# Side-chain replacements in an antibody Fv modelled against IscA

The starting design is an antibody Fv of 237 residues, modelled on the Fe-S cluster assembly iron-binding protein IscA from Pseudonocardiaceae. All structures and binding changes are computational predictions, unconfirmed by measurement.

Target: MLLITPDAGLAIQALTEQAGVAVDGGLRIDTLSANGSVPNFALSIAALPDEADQVVTEETTGSRVLLDSLTASYLADQELDVSSDAEGAFRFRFTPTAQAD

Starting design: VH: QVQLQQSGPRLVRPSQTLSLTCAISGDSVSNTNVGWSWIRQSPSRGLEWLGRTYYLSRWYNDYAVSVKSRITVNPDTSRNQFTLQLNSVTPEDTALYYCARSLSLRRGSAPRLLDYWGQGTLVTVSS VL: QSALTQPASVSGSPGQSITISCTGTSSEVASFDGVNWYQQHPDKAPKVLLYEVSKRASGVSSRFSGSKSGNTASLTISGLQAEDQADYHCSSYEIPHKVVFGGGTKLTVL

This is the structural model for those sequences.
Amino acid sequence: MLLITPDAGLAIQALTEQAGVAVDGGLRIDTLSANGSVPNFALSIAALPDEADQVVTEETTGSRVLLDSLTASYLADQELDVSSDAEGAFRFRFTPTAQAD
Amino acid sequence: QVQLQQSGPRLVRPSQTLSLTCAISGDSVSNTNVGWSWIRQSPSRGLEWLGRTYYLSRWYNDYAVSVKSRITVNPDTSRNQFTLQLNSVTPEDTALYYCARSLSLRRGSAPRLLDYWGQGTLVTVSS
Amino acid sequence: QSALTQPASVSGSPGQSITISCTGTSSEVASFDGVNWYQQHPDKAPKVLLYEVSKRASGVSSRFSGSKSGNTASLTISGLQAEDQADYHCSSYEIPHKVVFGGGTKLTVL
């Protein structure tokens, strides 16, 4: 299951509040297959999950990440983190989790 | 076939409100699978997405930070159209304005593609 | 301001191939994807040329192709024709809520 850092949770909270969708919304991650065999992802702020979405919650903020089953399987061993650039914009990234298997 | 037809004044005085209308044929403004955007183009800034309205369980709005304090995009379901209002205009708001249909990868997520565009309306802001 | 960077102009002769670049910042998650290309002739609205980096819109010639490497997407036009003379805009999405455009590239066919 995708892990979400507390910093990413805070960023998602700020972004969903800014977009007016904090109640039911979250960070949506979609799988793109534009020009390679390795999957690529697109991120957006979504107002609602789709009916069949997996909803992953960051526990300290209650922030939500919304995934379809395909994207959830690709991100199962990943951690979502964030940093800020010089303009204050959030930059999300995935890093592999430290798994025993 | 989706078509977007723009209308509205072409000359606006500084400090007034710029108002434009985009009439939709071949689709519904309340189509939950799409959104309805305004874009402008000027020599100094190029293409600039301004904002959208879209319908899910209620109407939502999404605005560019640069205009968020001055912009309103409203649907009109009875006329199947949507409008742009931009308050407190200055000569820097002089631009060619377009409406467009915006597609998202999923319902209620951000726009990814602007697939149908209106014909454009050149709005001049001057005294 | 996370803008997409395009060359201001490019030129080529009929029959040649040219490439227009579109570079995003390194701040995108995983990789730079979801880039669209619009073609705009003088006094006309932009029209979709490519979407999702490399997918052609309906009716678009196979002479137009797209690719990406890292944070740079590329539009390649092969077999240049006079009617290809236009402005070309790339676009992408920047969180939280905005479509962003490159500065545009004027293609001149000599």

Numbering is sequential along each chain and follows no antibody scheme. In CDR-L3, light I95 rests on a hydrophobic patch of target L15, L43 and F92, while light E94 forms a salt bridge with target R91. In CDR-L1, light D33 lies against target L32 and N40. CDR-H2 places heavy Y60 on target V21 and A47, and CDR-H3 pairs heavy R106 with target D30 and D68, close to the like charge of target R28.

## 1. Light V29I, D33H and V53L

With these replacements, predicted binding deteriorates versus the starting design. In CDR-L1, light V29 originally contacts target L43 and F92, and light D33 meets target L32 and N40. Light V53, in CDR-L2, has no stable contact. All three side chains grow, so crowding is possible, but the new complex cannot be placed reliably enough to tell. The starting design remains the running best.

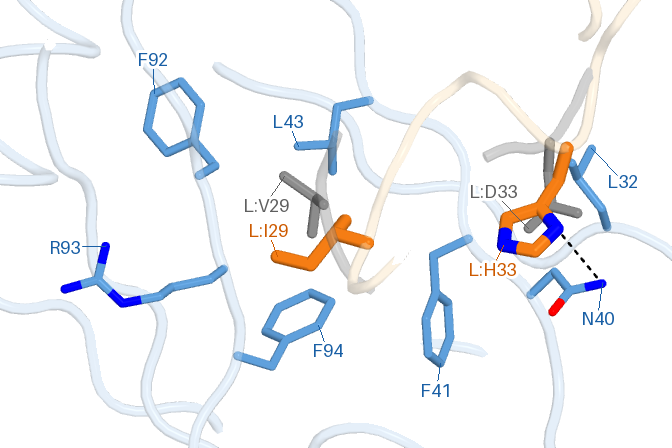
Light V29I and D33H near target L32, N40, L43 and F92, with old side chains gray, new ones orange and target residues blue. In every panel, a dashed line is a polar contact in that particular model; the text goes by what most predictions agree on, which may be fewer bonds.

## 2. Heavy R106T and A110T

This CDR-H3 pair is predicted to leave the stability of the complex about unchanged. Heavy T106 gives up the salt bridges to target D30 and D68, but hydrogen-bonds to target R28 where arginine brought a like charge. Heavy T110 reaches further than alanine, touching target S44 and bonding to the target I45 backbone, while light Y93 loses its contact with target S44. Gains and losses may cancel, and neither replacement is kept.

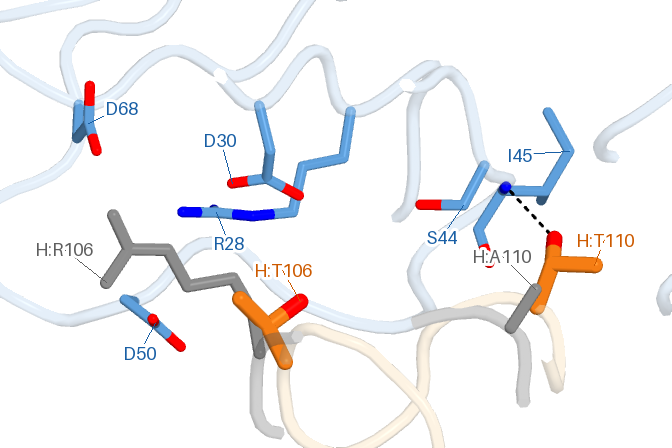
Heavy R106T and A110T with target R28, D30, S44, I45 and D68.

## 3. Heavy Y54K and L105N

The prediction classes this design as affinity-reducing. In the running best, heavy Y54 of CDR-H2 grazes target A47, and heavy L105 of CDR-H3 lies against target D30 and L32. Polar asparagine may suit the target leucine poorly, but the new binding geometry is uncertain and the lysine could also be responsible. Both are dropped.

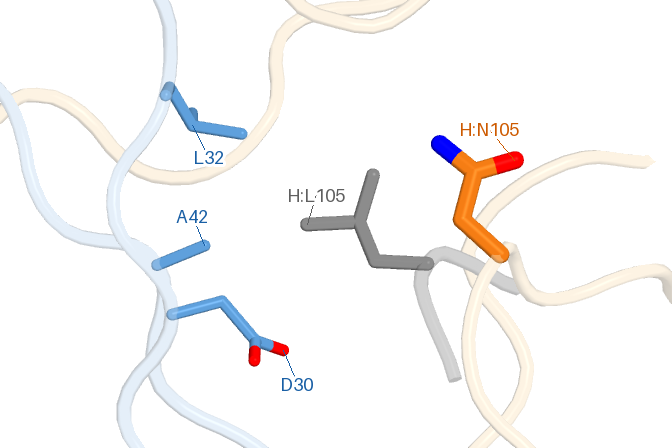
Heavy L105N beside target D30, L32 and A42.

## 4. Heavy S57Y with light V29I and Y93T

Modelling indicates a probable impairment of binding. Beforehand, heavy S57 only brushes target L48, light V29 meets target L43 and F92, and light Y93 rests on target S44. No dependable arrangement emerges afterwards. Light V29I also occurs in design 1, but neither design isolates it. The running best stands.

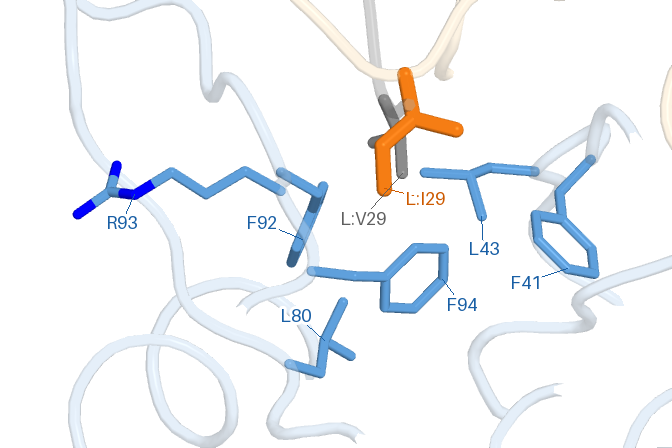
Light V29I among target F41, L43, F92 and F94.

## 5. Light E94T, P96T and H97N

With these CDR-L3 replacements, predicted binding improves over the running best. Light T94 loses the salt bridge to target R91, and light T96 touches target L15 more lightly than proline does. Light N97 exchanges histidine's packing against target A19 for a hydrogen bond to the target I45 backbone.

The unchanged light I95 gains a contact with target L27 and its own backbone bond to target I45. Elsewhere, heavy G108 loses its bond to target A47, and light Y93 eases away from target S44. Closer pairing of the loop with the target strand plausibly outweighs the losses, although no single replacement can be credited. All three are carried forward.

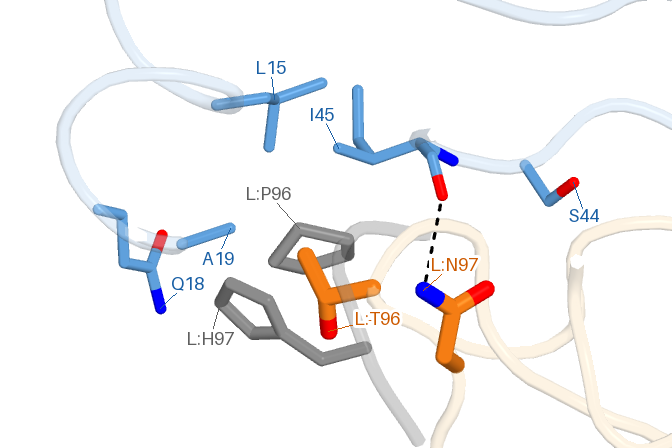
Light H97N and P96T with target L15, A19, S44 and I45.

## 6. Light S27R and N97F

This pair is predicted to destabilize the complex severely. In the running best, light S27 of CDR-L1 hydrogen-bonds to target D85 and lies against target R91, which an arginine might repel. Phenylalanine cannot reproduce the side-chain bond from light N97 to target I45. Both explanations are tentative because the model finds no convincing placement, and the pair is discarded.

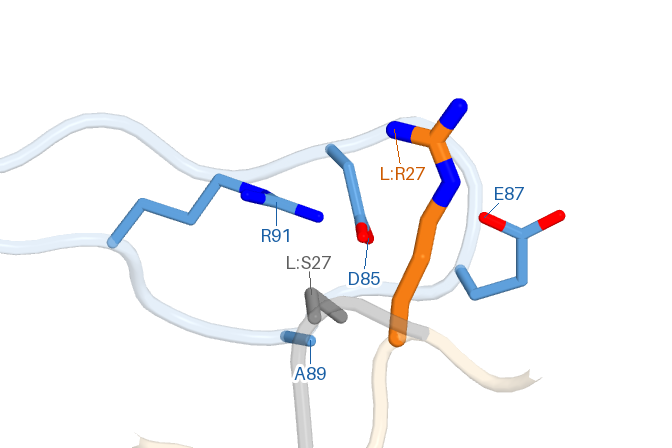
Light S27R near target D85, E87, A89 and R91.

## 7. Light G34L and V53G

This design is computed to be strongly affinity-enhancing. In CDR-L1, light G34 scarcely reaches target L32, whereas leucine packs against it. Light position 53 has no stable target contact before or after, and light I95 adds a contact with target S44. Burial of one leucine against another is a reasonable explanation, though removing the valine may help indirectly by making room. Both replacements join the running best.

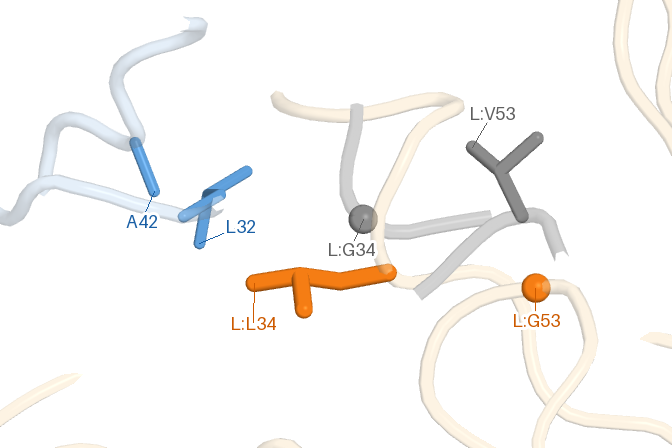
Light G34L and V53G with target L32 and A42.

## 8. Heavy R106I with light N97H

Predicted binding deteriorates sharply versus the running best. Isoleucine cannot keep the salt bridge from heavy R106 to target D68, and the return to histidine removes the light-chain asparagine that bonds to target I45. The resulting complex is too uncertain to show which matters more, and neither replacement is retained.

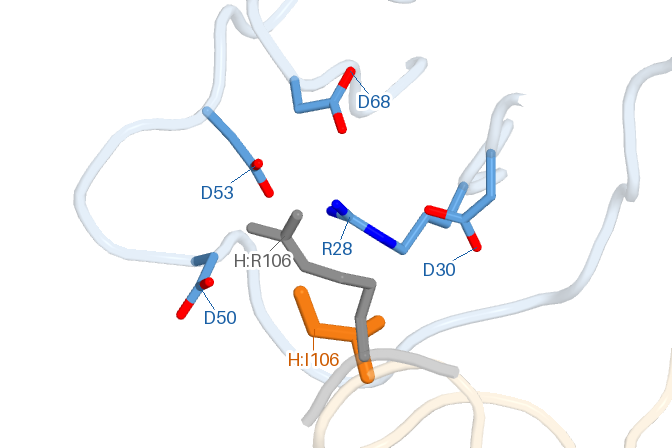
Heavy R106I near target R28, D30 and D68.

## 9. Light D33I and N97I

The two isoleucines are expected to destabilize the complex greatly. Light I33 still contacts target L32 and N40 but lacks the aspartate's hydrogen bond to the latter. Light I97 loses the bond to target I45 and finds no stable partner, while light I95 releases target S44. The lost polar contacts may account for the decline. The running best is unchanged.

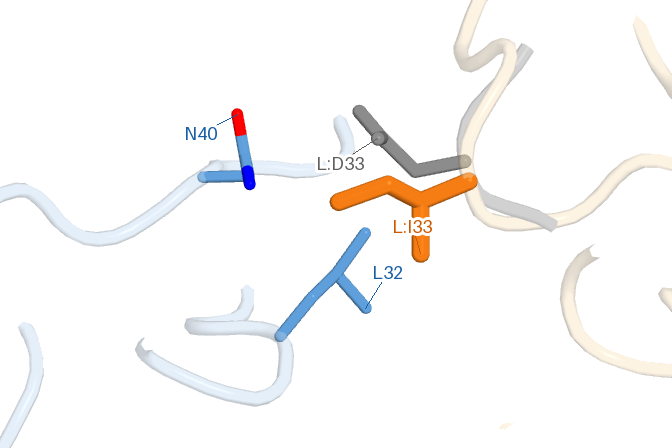
Light D33I beside target L32 and N40.

## 10. Heavy V34I and A110I with light N97H

This combination is modelled as strongly affinity-reducing. Heavy position 34, in CDR-H1, stays off the target, and heavy position 110 remains marginal. Light H97 keeps a hydrogen bond to the target I45 backbone and also packs against that residue, so the bond alone appears insufficient.

Although light T96 gains target A19, heavy L56 loses target L48, heavy R106 loses target D68, and light L34 loses target L32. These scattered losses suggest a shift across the interface. The design is set aside.

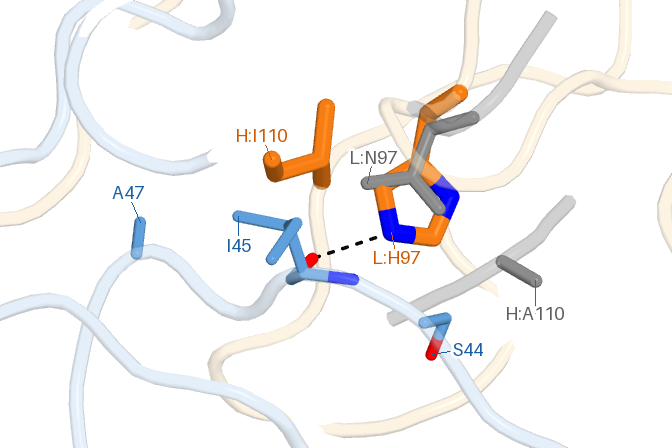
Light N97H and heavy A110I with target S44, I45 and A47.

## 11. Light D33N and N97V

The computed outcome is a probable large impairment. Despite its similar size to aspartate, light N33 loses the hydrogen bond to target N40 and only skims that residue and target L32. Light V97 touches target I45 without bonding to it, and light I95 again releases target S44. As in design 9, both positions lose hydrogen bonds together, so their effects cannot be separated. Neither replacement is kept.

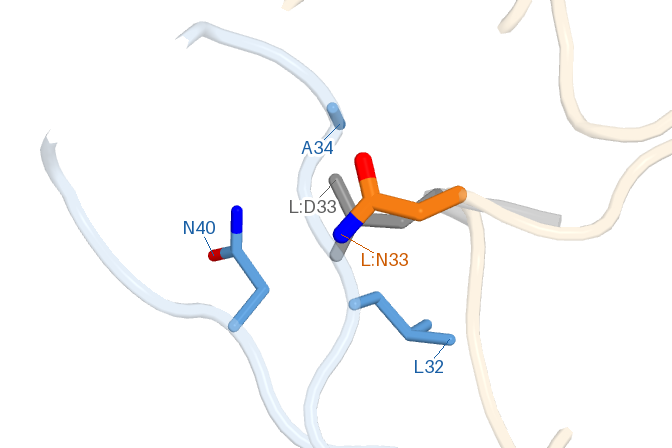
Light D33N near target L32, A34 and N40.

## 12. Heavy R106Q with light Y93D and I95V

Modelled binding deteriorates greatly versus the running best. There, light I95 contacts target L15, L27, L43, S44 and F92, and the shorter valine may underfill this site. Light Y93D also puts a charge at the fringe of target A42 to S44, while heavy R106Q removes the charge that pairs with target D68. No trustworthy pose distinguishes these possibilities, and all three are dropped.

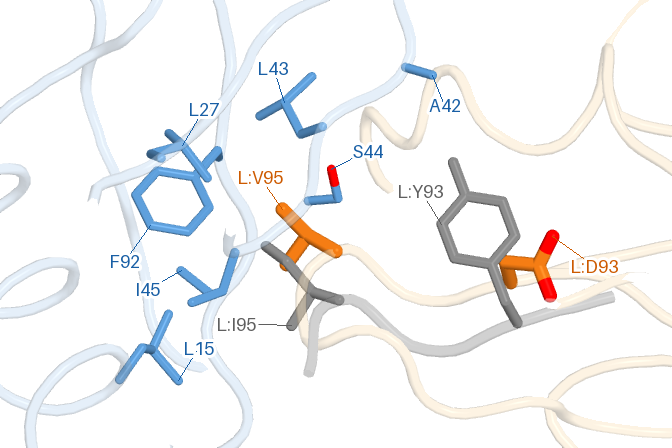
Light I95V and Y93D with target L15, L27, L43, S44 and F92.

## 13. Heavy R106D with light S54G

These replacements are predicted to stabilize the complex. Heavy R106 pairs with target D68 but presses against the positive target R28, whereas heavy D106 has no persistent target contact. Light position 54, in CDR-L2, makes none in either form, and light S27 gains a hydrogen bond to target E87.

Relief of charge repulsion may contribute, but designs 2, 8 and 12 also remove the arginine without a net gain. The negative charge or the flexible glycine could matter, and the contacts leave this open. Both replacements are carried forward.

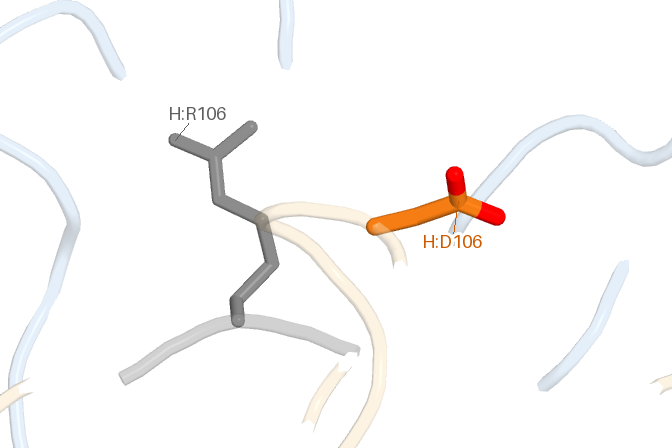
Heavy R106D, with the old binder laid onto the new pose and no target residue near enough to draw.

## 14. Heavy R107H and G108N

This CDR-H3 pair is predicted to be strongly affinity-reducing. Heavy R107 loosely borders target R28, D50, D53 and D68, and histidine instead settles against target D50. Heavy G108 grazes target R28, D30 and S44, whereas asparagine contacts target L48. The added packing does not explain the decline. Losing a positive charge near acidic residues, or glycine's backbone freedom, might. The running best stands.

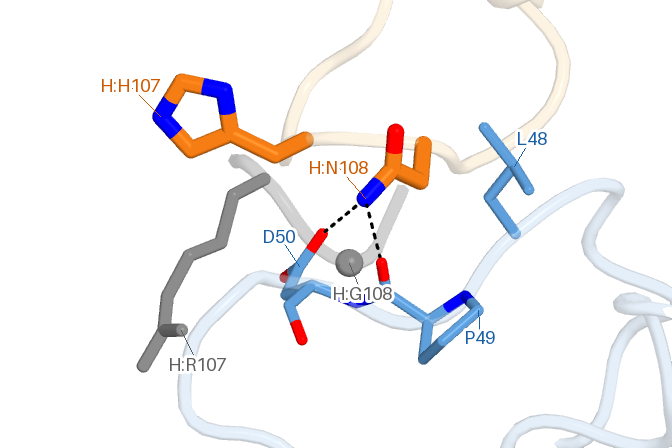
Heavy G108N and R107H near target L48, P49 and D50, with the old binder laid onto the new pose.

## 15. Heavy V34I and G108N with light N97R

A large impairment is the probable result, according to the prediction. Heavy position 34 again stays off the target. Heavy N108 contacts target L48 and hydrogen-bonds to target D50 and the backbones of target A47 and P49. Light R97 touches target I45 but bonds to the target A19 backbone instead, and light S27 loses its bond to target E87. The new bonds apparently fail to compensate for disturbed light-chain contacts or a less flexible CDR-H3. Nothing is carried forward.

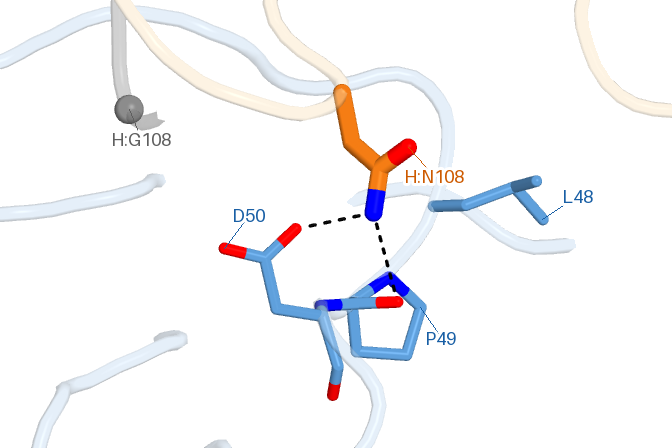
Heavy G108N beside target L48, P49 and D50, with the old binder superimposed on the new pose.

## 16. Heavy L56W with light S26H and I95V

Predicted binding falls far below that of the running best. Heavy L56 lies at the margin of target A47 and L48, and light S26 at the margin of target E87. Both become bulkier, while light I95 loses a carbon at the hydrophobic patch. The new pose is unresolved. The result is consistent with the underfilling proposed for design 12, though valine is again not isolated. The design is discarded.

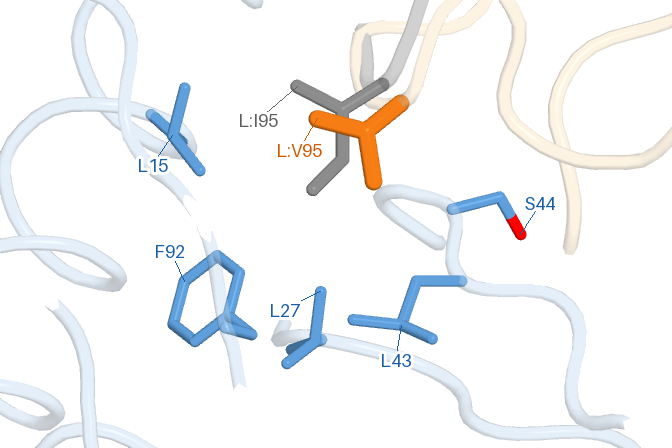
Light I95V among target L15, L27, L43 and F92.

## 17. Heavy Y60V with light S27D

This pair is computed to destabilize the complex markedly. Heavy Y60 covers target V21 and A47, whereas valine only brushes target A19 and V21. Light D27 gains a salt bridge to target R91, but trades serine's hydrogen bonds with target D85 and E87 for a negative charge beside both. Lost packing and repulsion probably outweigh the new ion pair, and neither replacement is kept.

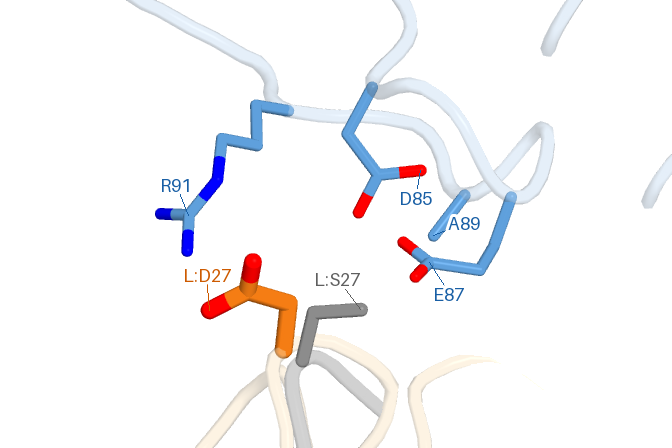
Light S27D with target D85, E87, A89 and R91.

## The final design

Design 13 is the best overall, with far better predicted binding than the start and a confidently modelled interface. It carries heavy R106D and light G34L, V53G, S54G, E94T, P96T and H97N.

Final sequence: VH: QVQLQQSGPRLVRPSQTLSLTCAISGDSVSNTNVGWSWIRQSPSRGLEWLGRTYYLSRWYNDYAVSVKSRITVNPDTSRNQFTLQLNSVTPEDTALYYCARSLSLDRGSAPRLLDYWGQGTLVTVSS VL: QSALTQPASVSGSPGQSITISCTGTSSEVASFDLVNWYQQHPDKAPKVLLYEGGKRASGVSSRFSGSKSGNTASLTISGLQAEDQADYHCSSYTITNKVVFGGGTKLTVL

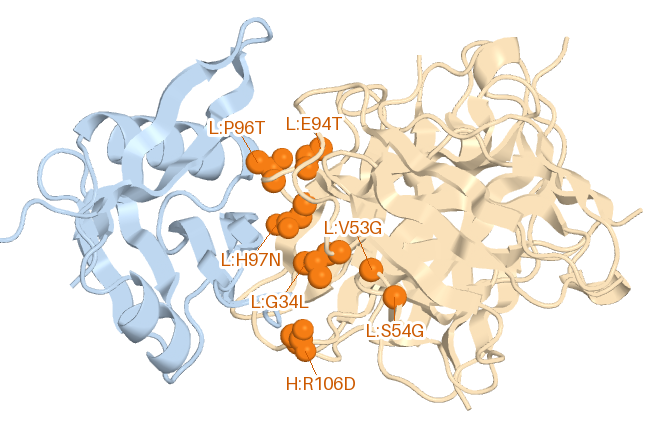
The final complex, with the target pale blue, the binder pale orange and side chains that differ from the start as orange spheres.

## What this target wants from a binder

Because every design combines replacements, preferences at single positions are inferences. The predictions favor an interface centred on CDR-L3. Isoleucine at light 95 fills the patch of target L15, L27, L43 and F92 and pairs with the target I45 backbone. Asparagine at light 97 bonds to the same backbone, and light T96 rests on target L15.

Around this core, they favor leucine at light 34 and aspartate at light 33 against target L32, and a small, neutral hydrogen-bond donor at light 27 for target D85 and E87. The heavy chain contributes an aromatic ring at 60 over target V21 and A47, and an arginine at 58 that bonds to the target G20 backbone. The starting salt bridges from light E94 and heavy R106 appear dispensable.

The predictions disfavor designs that shorten light I95, replace light N97 or D33, put asparagine in place of heavy G108, or combine a smaller heavy 60 with an acidic light 27. They reward added contacts chiefly when the CDR-L3 anchor and its surrounding packing stay intact.